# Reading the interface between a nanobody and the ribonuclease P protein

The target is the protein component of ribonuclease P, the enzyme that trims the 5′ ends of precursor tRNAs, from a bacterium of the Terrabacteria group.

Target sequence: MRRVVKREHRILKNEQFQNIIKNGKLTKTPLCYGYFAPNELETLRVGVAVSKKIGNAVTRNKIKRQIKAIVRPYIKTHTGDFIIVAKKEINNSSFGDLVDAIAKIFDSNGD

The binding site spans a helix, several strands and nearby loops, and mixes lysines with hydrophobic and aromatic side chains. The binder is a nanobody, a single antibody domain whose framework carries the loops CDR1, CDR2 and CDR3.

Starting nanobody: EVQLVESGGGLVQAGGSLRLSCAASGRTSSVNSYGWFRQAPGKERTFVARIIVDVDETYYADSVKGRFTISRDNAKNTVYLQMNSLKPEDTAIYYCAADEVSRGGYRKYYWGQGTQVTVSS

Predicted structure:
Amino acid sequence: MRRVVKREHRILKNEQFQNIIKNGKLTKTPLCYGYFAPNELETLRVGVAVSKKIGNAVTRNKIKRQIKAIVRPYIKTHTGDFIIVAKKEINNSSFGDLVDAIAKIFDSNGD
Amino acid sequence: EVQLVESGGGLVQAGGSLRLSCAASGRTSSVNSYGWFRQAPGKERTFVARIIVDVDETYYADSVKGRFTISRDNAKNTVYLQMNSLKPEDTAIYYCAADEVSRGGYRKYYWGQGTQVTVSS
């Protein structure tokens, strides 16, 4: 009988976000900031922050879903804690541009 | 390269309010975020609030959430901490901090001199 273990790949916004943002390595891209800190879990955990100044709840939730979809393939190849902070420029960018920006964040961290 | 000067501290009764200011000067265009930290007597410096430049995303310690508000006036290069419903536990030296990214993505922090906040019961 196989045991299914549920895994959490999401970081809550509270003190976990702040600790990573305070101490983490920062990668700047045109569309988002990436903060990285190693963790002892040997898994990938990702938090996504989208300021209320970027848009209404519908727009912010769309951006969060896009970022989470782009990050999902990295679960197999990366470990550590990442916070992705959206910039307002996302509103006028293509999905492909966002893919490229997030790839820059993961290219030198967590692998 | 970045200088930070705090002001607005003082003595206040529990339940009262204070507004701290942090005047930033120097190469402020390179700052990624501003924050407030505090150090109570005999304790380590702890996080209070942070605001990320350009996006205005804010973060708070659980102990101050709902009572304290961090904000920026970009035109004045000034960061504020509005502290409401103050408690004796908020008594500390409050420090303003700023960070910039250096080579390799690592962070360099600048700190102010601190301003004393004392909350009497």

Residues are numbered sequentially along each chain, not by an antibody scheme. At the start, the binder's framework and part of CDR2 meet the target helix bearing Gln18, Ile21 and Lys22. CDR2 also reaches target Tyr33, Ser51, Lys53 and Lys87, while CDR3 runs along the end of the helix to target Leu26.

The structures and binding outcomes described here are all computed predictions, with no affinity measurements behind them. Each variant is built from, and compared with, the best design so far, called the parent.

## R103G

Binder Arg103, in CDR3, has no stable contact with the target. Replacing it with glycine leaves predicted binding essentially unchanged, so the parent stays. Glycine makes no lasting contact either. Elsewhere, binder Asp62 gains a hydrogen bond to target Asn14 and escapes the like charge of target Glu15, while binder Glu57 leaves target Ala49. These shifts may offset each other.

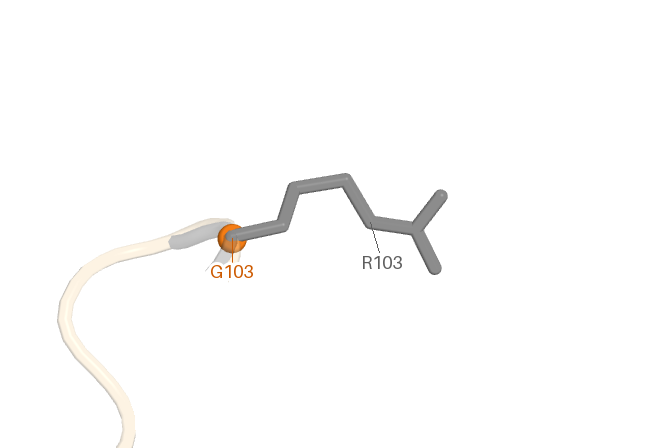
R103G, with the old side chain gray and the new one orange; target residues are blue in close-ups, but none is near enough to draw here. In every panel, a dashed line is a polar contact in that particular model; the text counts only contacts that most of the models share.

## R50Q

In CDR2, binder Arg50 hydrogen-bonds to target Gln18 and rests against Lys22. With glutamine here, the nanobody is predicted to bind far more weakly, and the change is dropped. No reliable bound arrangement emerges. Glutamine can still form hydrogen bonds, so the missing ingredient may be arginine's reach or charge.

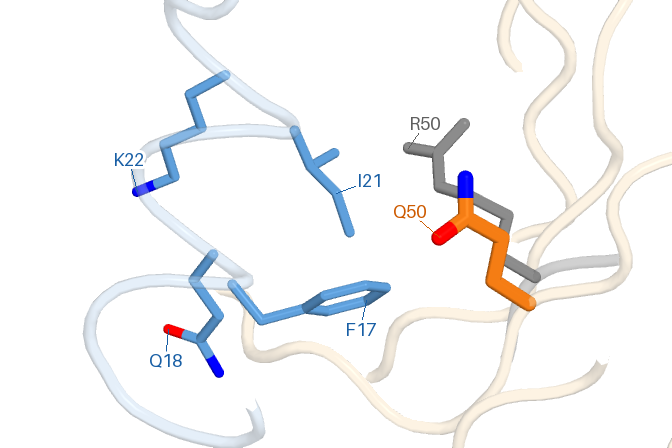
R50Q beside target Phe17, Gln18, Ile21 and Lys22.

## V55Y

This variant puts tyrosine at binder Val55, a CDR2 residue that touches target Lys87 and hydrogen-bonds through its backbone to Ser51. The modelled interaction gets weaker, and the parent is kept.

Tyrosine trades those contacts for packing against target Tyr33 and Val85. New polar contacts appear nearby, including a salt bridge from binder Asp54 to target Lys28, but packing on target Ile21, Leu26 and Lys53 is reduced. Making room for the ring probably disturbs the surrounding fit.

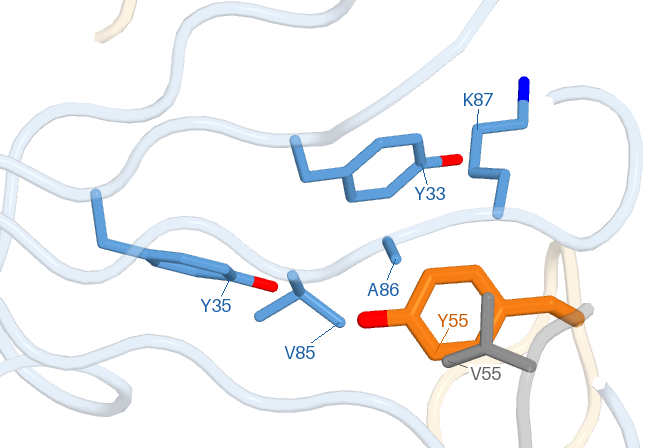
V55Y among target Tyr33, Tyr35, Val85, Ala86 and Lys87.

## R50A

Here binder Arg50, the partner of target Gln18 and Lys22, becomes alanine. This is predicted to weaken binding greatly, so arginine stays. The variant has no trustworthy placement on the target. A methyl group offers neither reach nor hydrogen bonding, and together with R50Q this suggests that the helix favors a long polar side chain here.

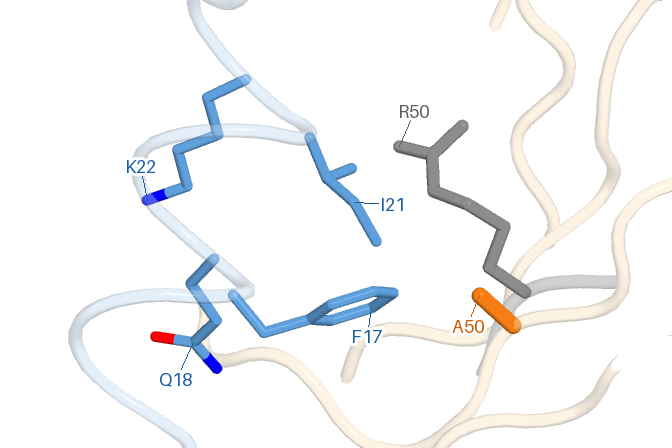
R50A with target Phe17, Gln18, Ile21 and Lys22.

## D54S

Binder Asp54, in CDR2, hydrogen-bonds to target Tyr33. Changing it to serine makes the modelled interaction much weaker, and the variant is set aside. Its binding geometry is too uncertain to read. Serine is shorter and neutral, so it may fall short of the tyrosine while also giving up attraction to a lysine-rich surface.

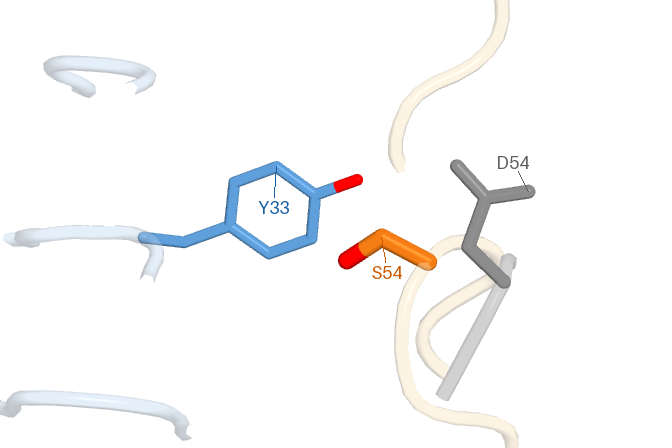
D54S laid onto the parent's pose, next to target Tyr33.

## N32F

Phenylalanine replaces binder Asn32 of CDR1, which lies against target Leu26 and hydrogen-bonds to Lys28. The variant is predicted to bind much more weakly and is discarded. No convincing complex is found. Although a ring might suit a neighboring leucine, it cannot keep asparagine's hydrogen bond and may be too large for the space.

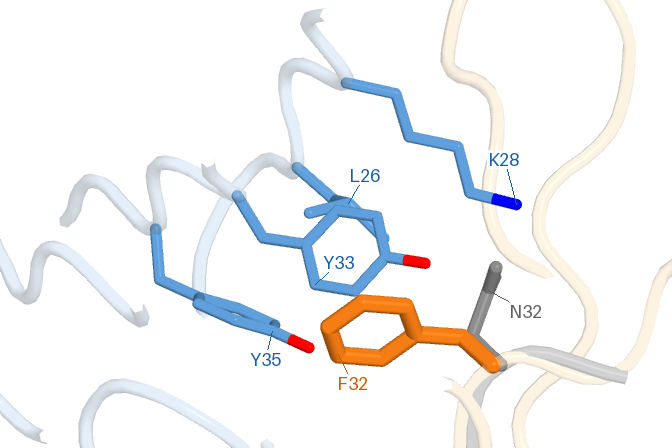
N32F overlaid on the parent's pose, with target Leu26, Lys28, Tyr33 and Tyr35.

## Y59H

Binder Tyr59, in CDR2, lies across target Phe17, Gln18 and Ile21. Histidine in its place is predicted to strengthen binding greatly, and this variant becomes the parent.

The smaller ring keeps its packing against Gln18. Binder Asp62 now touches and hydrogen-bonds to target Asn14, and binder Glu57 meets target Val85. In exchange, binder Arg50 and Ile52 lose packing on target Lys22 and Ile21, respectively, and binder Val55 loses its backbone bond to target Ser51. Histidine may let the whole face settle differently, with the benefit arising at neighboring residues.

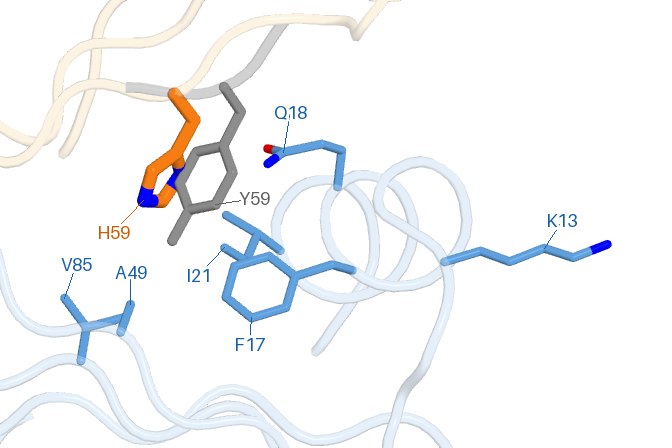
Y59H surrounded by target residues including Phe17, Gln18, Ile21 and Val85.

## Y106D

In the new parent, binder Tyr106 of CDR3 leans on target Lys25. Aspartate at this position is predicted to weaken binding and is not carried forward. It does form a salt bridge with Lys25, and binder Arg50 regains contact with target Lys22. Pairing charges means stripping water from both, however, so the bridge may be worth less than a ring lying along the lysine's hydrocarbon chain.

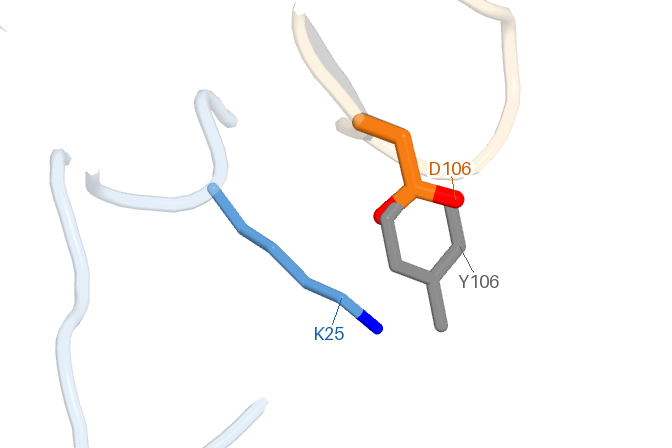
Y106D beside target Lys25.

## G104Y

Binder Gly104, in CDR3, only grazes target Lys25. When it becomes tyrosine, the modelled interaction gets far weaker, so glycine is retained. The ring hardly engages Lys25 either. Binder Tyr106 loses its packing on that lysine and binder Asn32 leaves target Leu26, although binder Arg50 recovers target Lys22. Glycine probably permits a loop shape that a bulky residue disrupts.

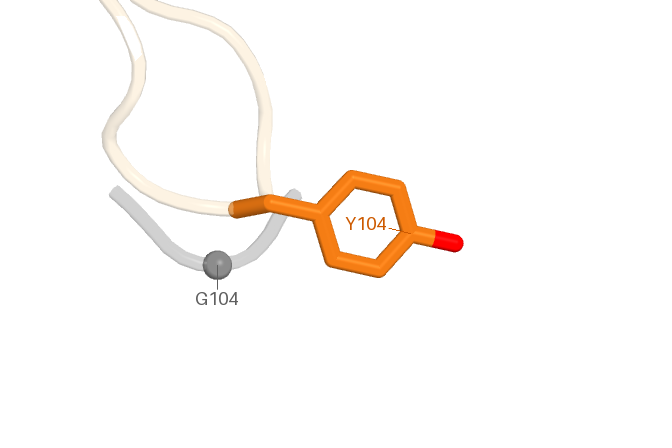
G104Y, with no target residue close enough to be drawn.

## V55F

Binder Val55 now sits against target Tyr33, Val85 and Lys87. The variant with phenylalanine here is predicted to bind far more weakly, leaving the parent in place. It yields no dependable docked structure. As with tyrosine, a rigid aromatic ring seems to be a poor shape for this patch, despite its hydrophobic character.

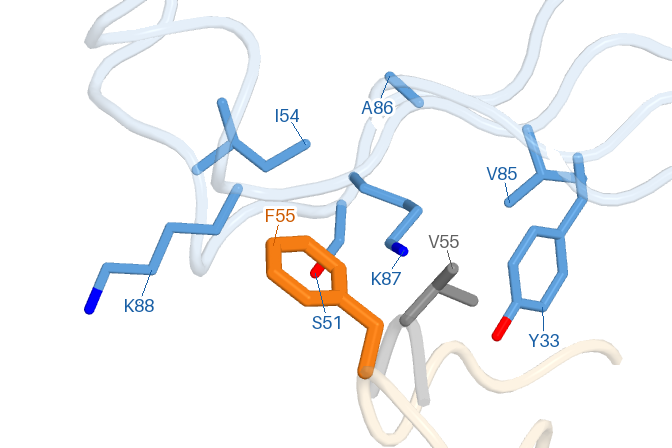
V55F with nearby target residues including Tyr33, Ser51, Val85 and Lys87.

## R107K

Lysine replaces binder Arg107, a CDR3 residue that hydrogen-bonds to the backbone of target Ile21 and Gly24 and rests on Tyr35. Predicted binding weakens sharply, and the change is rejected. The bound position becomes uncertain. Since lysine keeps the positive charge, the likely requirement is arginine's flat guanidinium group, which can donate hydrogen bonds in several directions while lying against a ring.

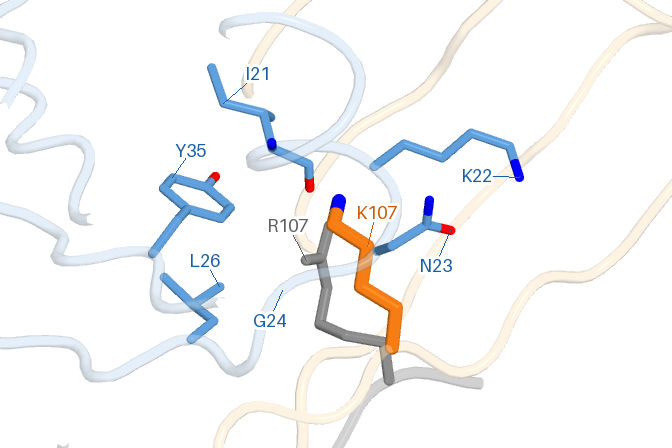
R107K placed on the parent's pose, near target Ile21 through Gly24, Leu26 and Tyr35.

## D54N

In this parent, binder Asp54 forms a salt bridge with target Lys28, besides touching and hydrogen-bonding to Tyr33. Asparagine is predicted to weaken binding severely, so aspartate remains. There is no reliable complex to inspect, but the comparison is informative: asparagine nearly matches aspartate in size and shape, which points to the negative charge as the important feature.

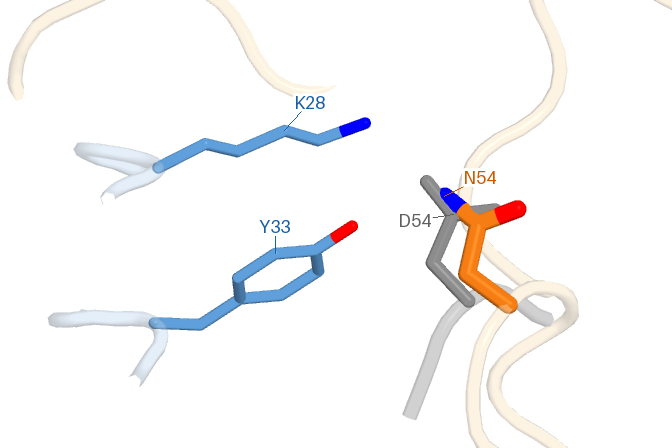
D54N laid onto the parent's pose, with target Lys28 and Tyr33.

## D54L

Binder Asp54 is changed to leucine at the same contact with target Lys28 and Tyr33. The modelled interaction becomes much weaker, and the parent stands. No clear binding mode emerges. Leucine could in principle lie against tyrosine, but it supplies neither the salt bridge nor the hydrogen bond, which fits a need for the carboxylate.

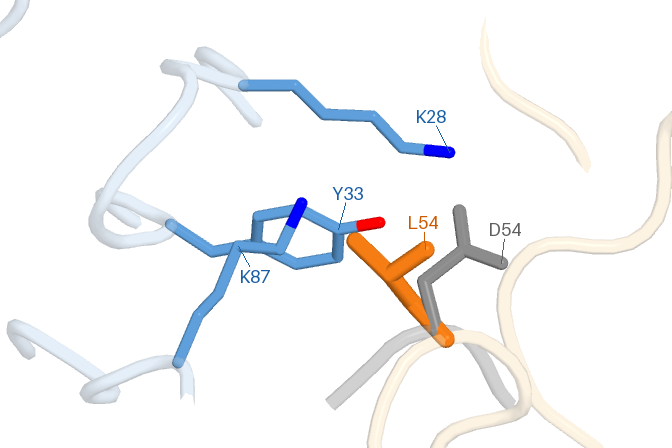
D54L overlaid on the parent's pose, among target Lys28, Tyr33 and Lys87.

## V55L

Leucine takes the place of binder Val55 against target Tyr33, Val85 and Lys87. This variant is predicted to bind more tightly and becomes the parent, carrying Y59H/V55L.

Leucine keeps the same partners. Binder Trp111, in the framework, gains contact with target Lys22, while binder Asn32, Ile52 and Asp56 lose packing on target Leu26, Tyr35 and Lys53, respectively. A somewhat longer, flexible aliphatic chain plausibly fills the patch better than valine, without the rigid bulk of tyrosine or phenylalanine.

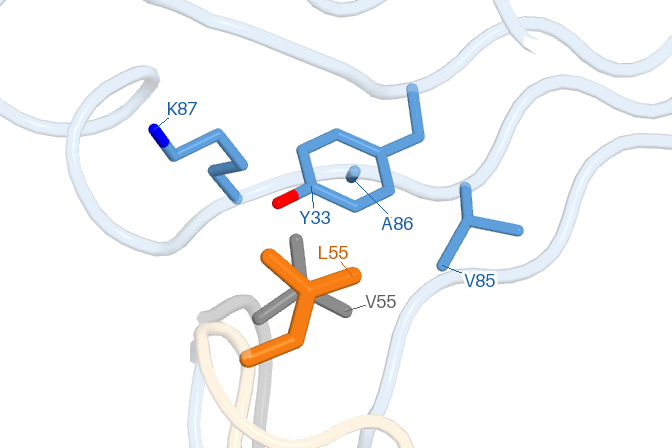
V55L beside target Tyr33, Val85, Ala86 and Lys87.

## N32R

Binder Asn32 now only brushes target Leu26, Lys28, Tyr33 and Tyr35. Changing it to arginine is predicted to weaken binding greatly, and asparagine is kept. The variant cannot be placed with confidence. Both arginine and phenylalanine may crowd this spot, and arginine could also repel Lys28. A lightly engaged position does not necessarily have room to spare.

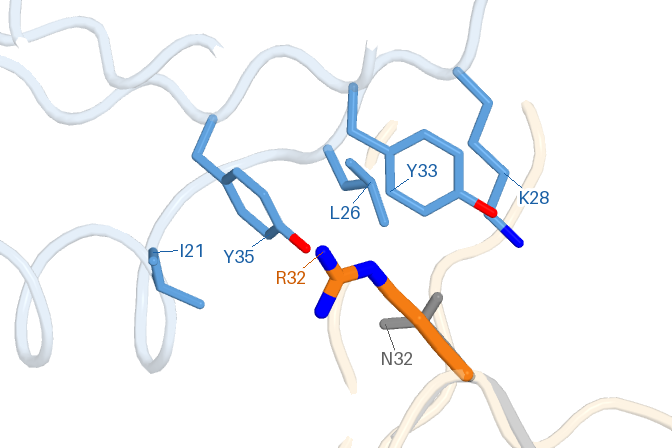
N32R placed on the parent's pose, with target Ile21, Leu26, Lys28, Tyr33 and Tyr35.

## R103S

Binder Arg103, still without a lasting target contact, becomes serine. The modelled interaction gets stronger, making Y59H/V55L/R103S the parent.

Serine has no stable contact either, and binder His59 loses a hydrogen bond to target Gln18, so the contacts do not explain the gain. An effect on CDR3 shape is possible. Removing positive charge is not a sufficient explanation by itself, because glycine also removes it and is neutral in outcome, albeit in a different parent.

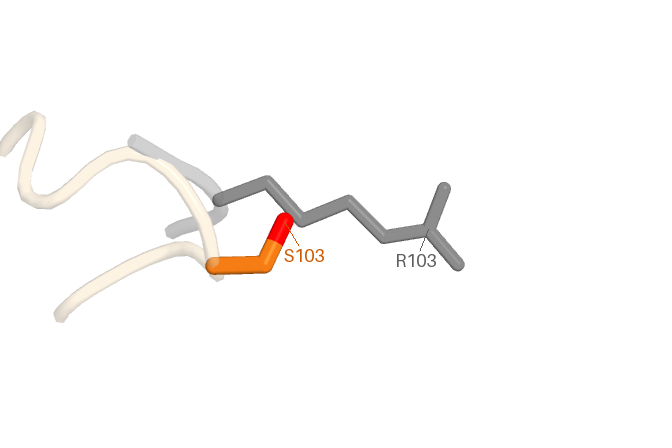
R103S, with no target residue near enough to appear.

## R107F

This variant puts phenylalanine at binder Arg107, which links target Tyr35 with the backbone of Ile21 and Gly24. It is predicted to bind far more weakly and is not adopted. No well-defined complex results. Phenylalanine is flat but cannot donate side-chain hydrogen bonds, so this result and R107K together suggest that the site needs both arginine's shape and its donors.

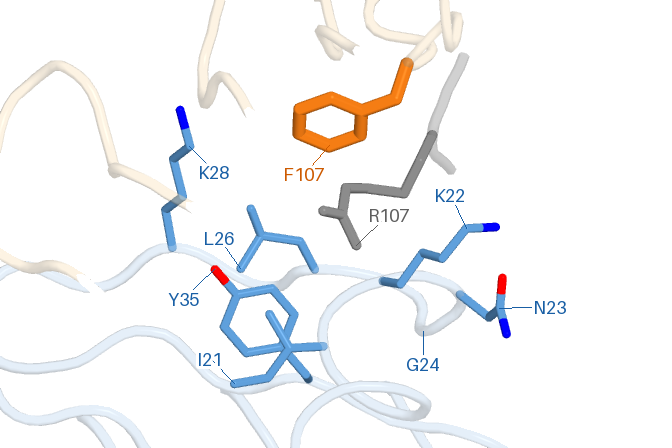
R107F laid onto the parent's pose, near target residues including Ile21, Gly24 and Tyr35.

## Y109D

Binder Tyr109, in CDR3, lies against target Lys22 and hydrogen-bonds to its backbone. With aspartate here, the modelled interaction gets much weaker, so tyrosine stays. The bound geometry is unresolved. Aspartate complements the lysine's charge, but it is probably too short to reach the backbone and lacks the ring's packing surface.

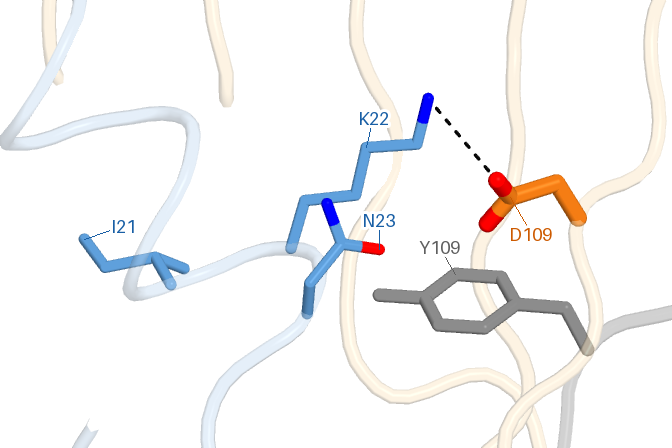
Y109D beside target Ile21, Lys22 and Asn23.

## Y59H/V55L/R103S and what the target favors

The best design overall carries Y59H/V55L/R103S and is predicted to bind far more tightly than the starting nanobody, with a confidently modelled interface.

Final nanobody: EVQLVESGGGLVQAGGSLRLSCAASGRTSSVNSYGWFRQAPGKERTFVARIIVDLDETHYADSVKGRFTISRDNAKNTVYLQMNSLKPEDTAIYYCAADEVSSGGYRKYYWGQGTQVTVSS

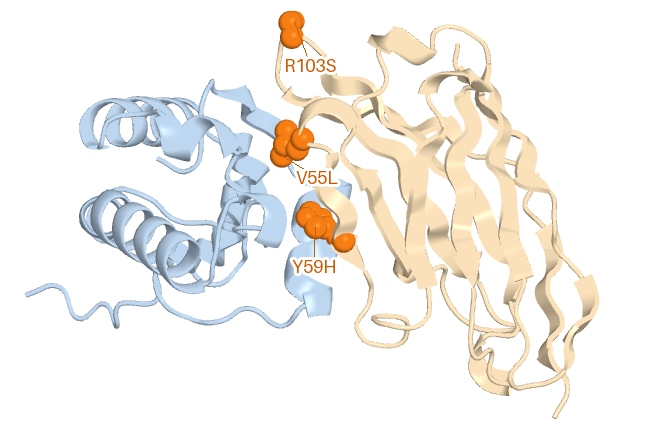
The whole final complex, with the target pale blue, the binder pale orange and the side chains that differ from the start as orange spheres.

The predictions favor a binder anchored by specific polar side chains. Keep binder Arg50 against target Gln18, and binder Arg107 where it can reach the backbone of target Ile21 and Gly24 as well as Tyr35. Keep the carboxylate of binder Asp54 near target Tyr33 and Lys28. Even close substitutes, lysine at 107 or asparagine at 54, fare poorly.

Around these anchors, the predictions reward well-matched size: histidine at binder position 59 against target Gln18, and leucine at 55 against target Tyr33, Val85 and Lys87. They also favor retaining binder Tyr106 and Tyr109 along target Lys25 and Lys22, with glycine at binder position 104 and, for unclear reasons, serine at 103.

The changes they discourage are aromatic rings at binder position 55, bulky residues at 32 or 104, and aspartates in place of those CDR3 tyrosines. Although the site is rich in lysines, the modelled interface treats some of them as surfaces to pack against, and there an aromatic ring is preferred to an opposite charge.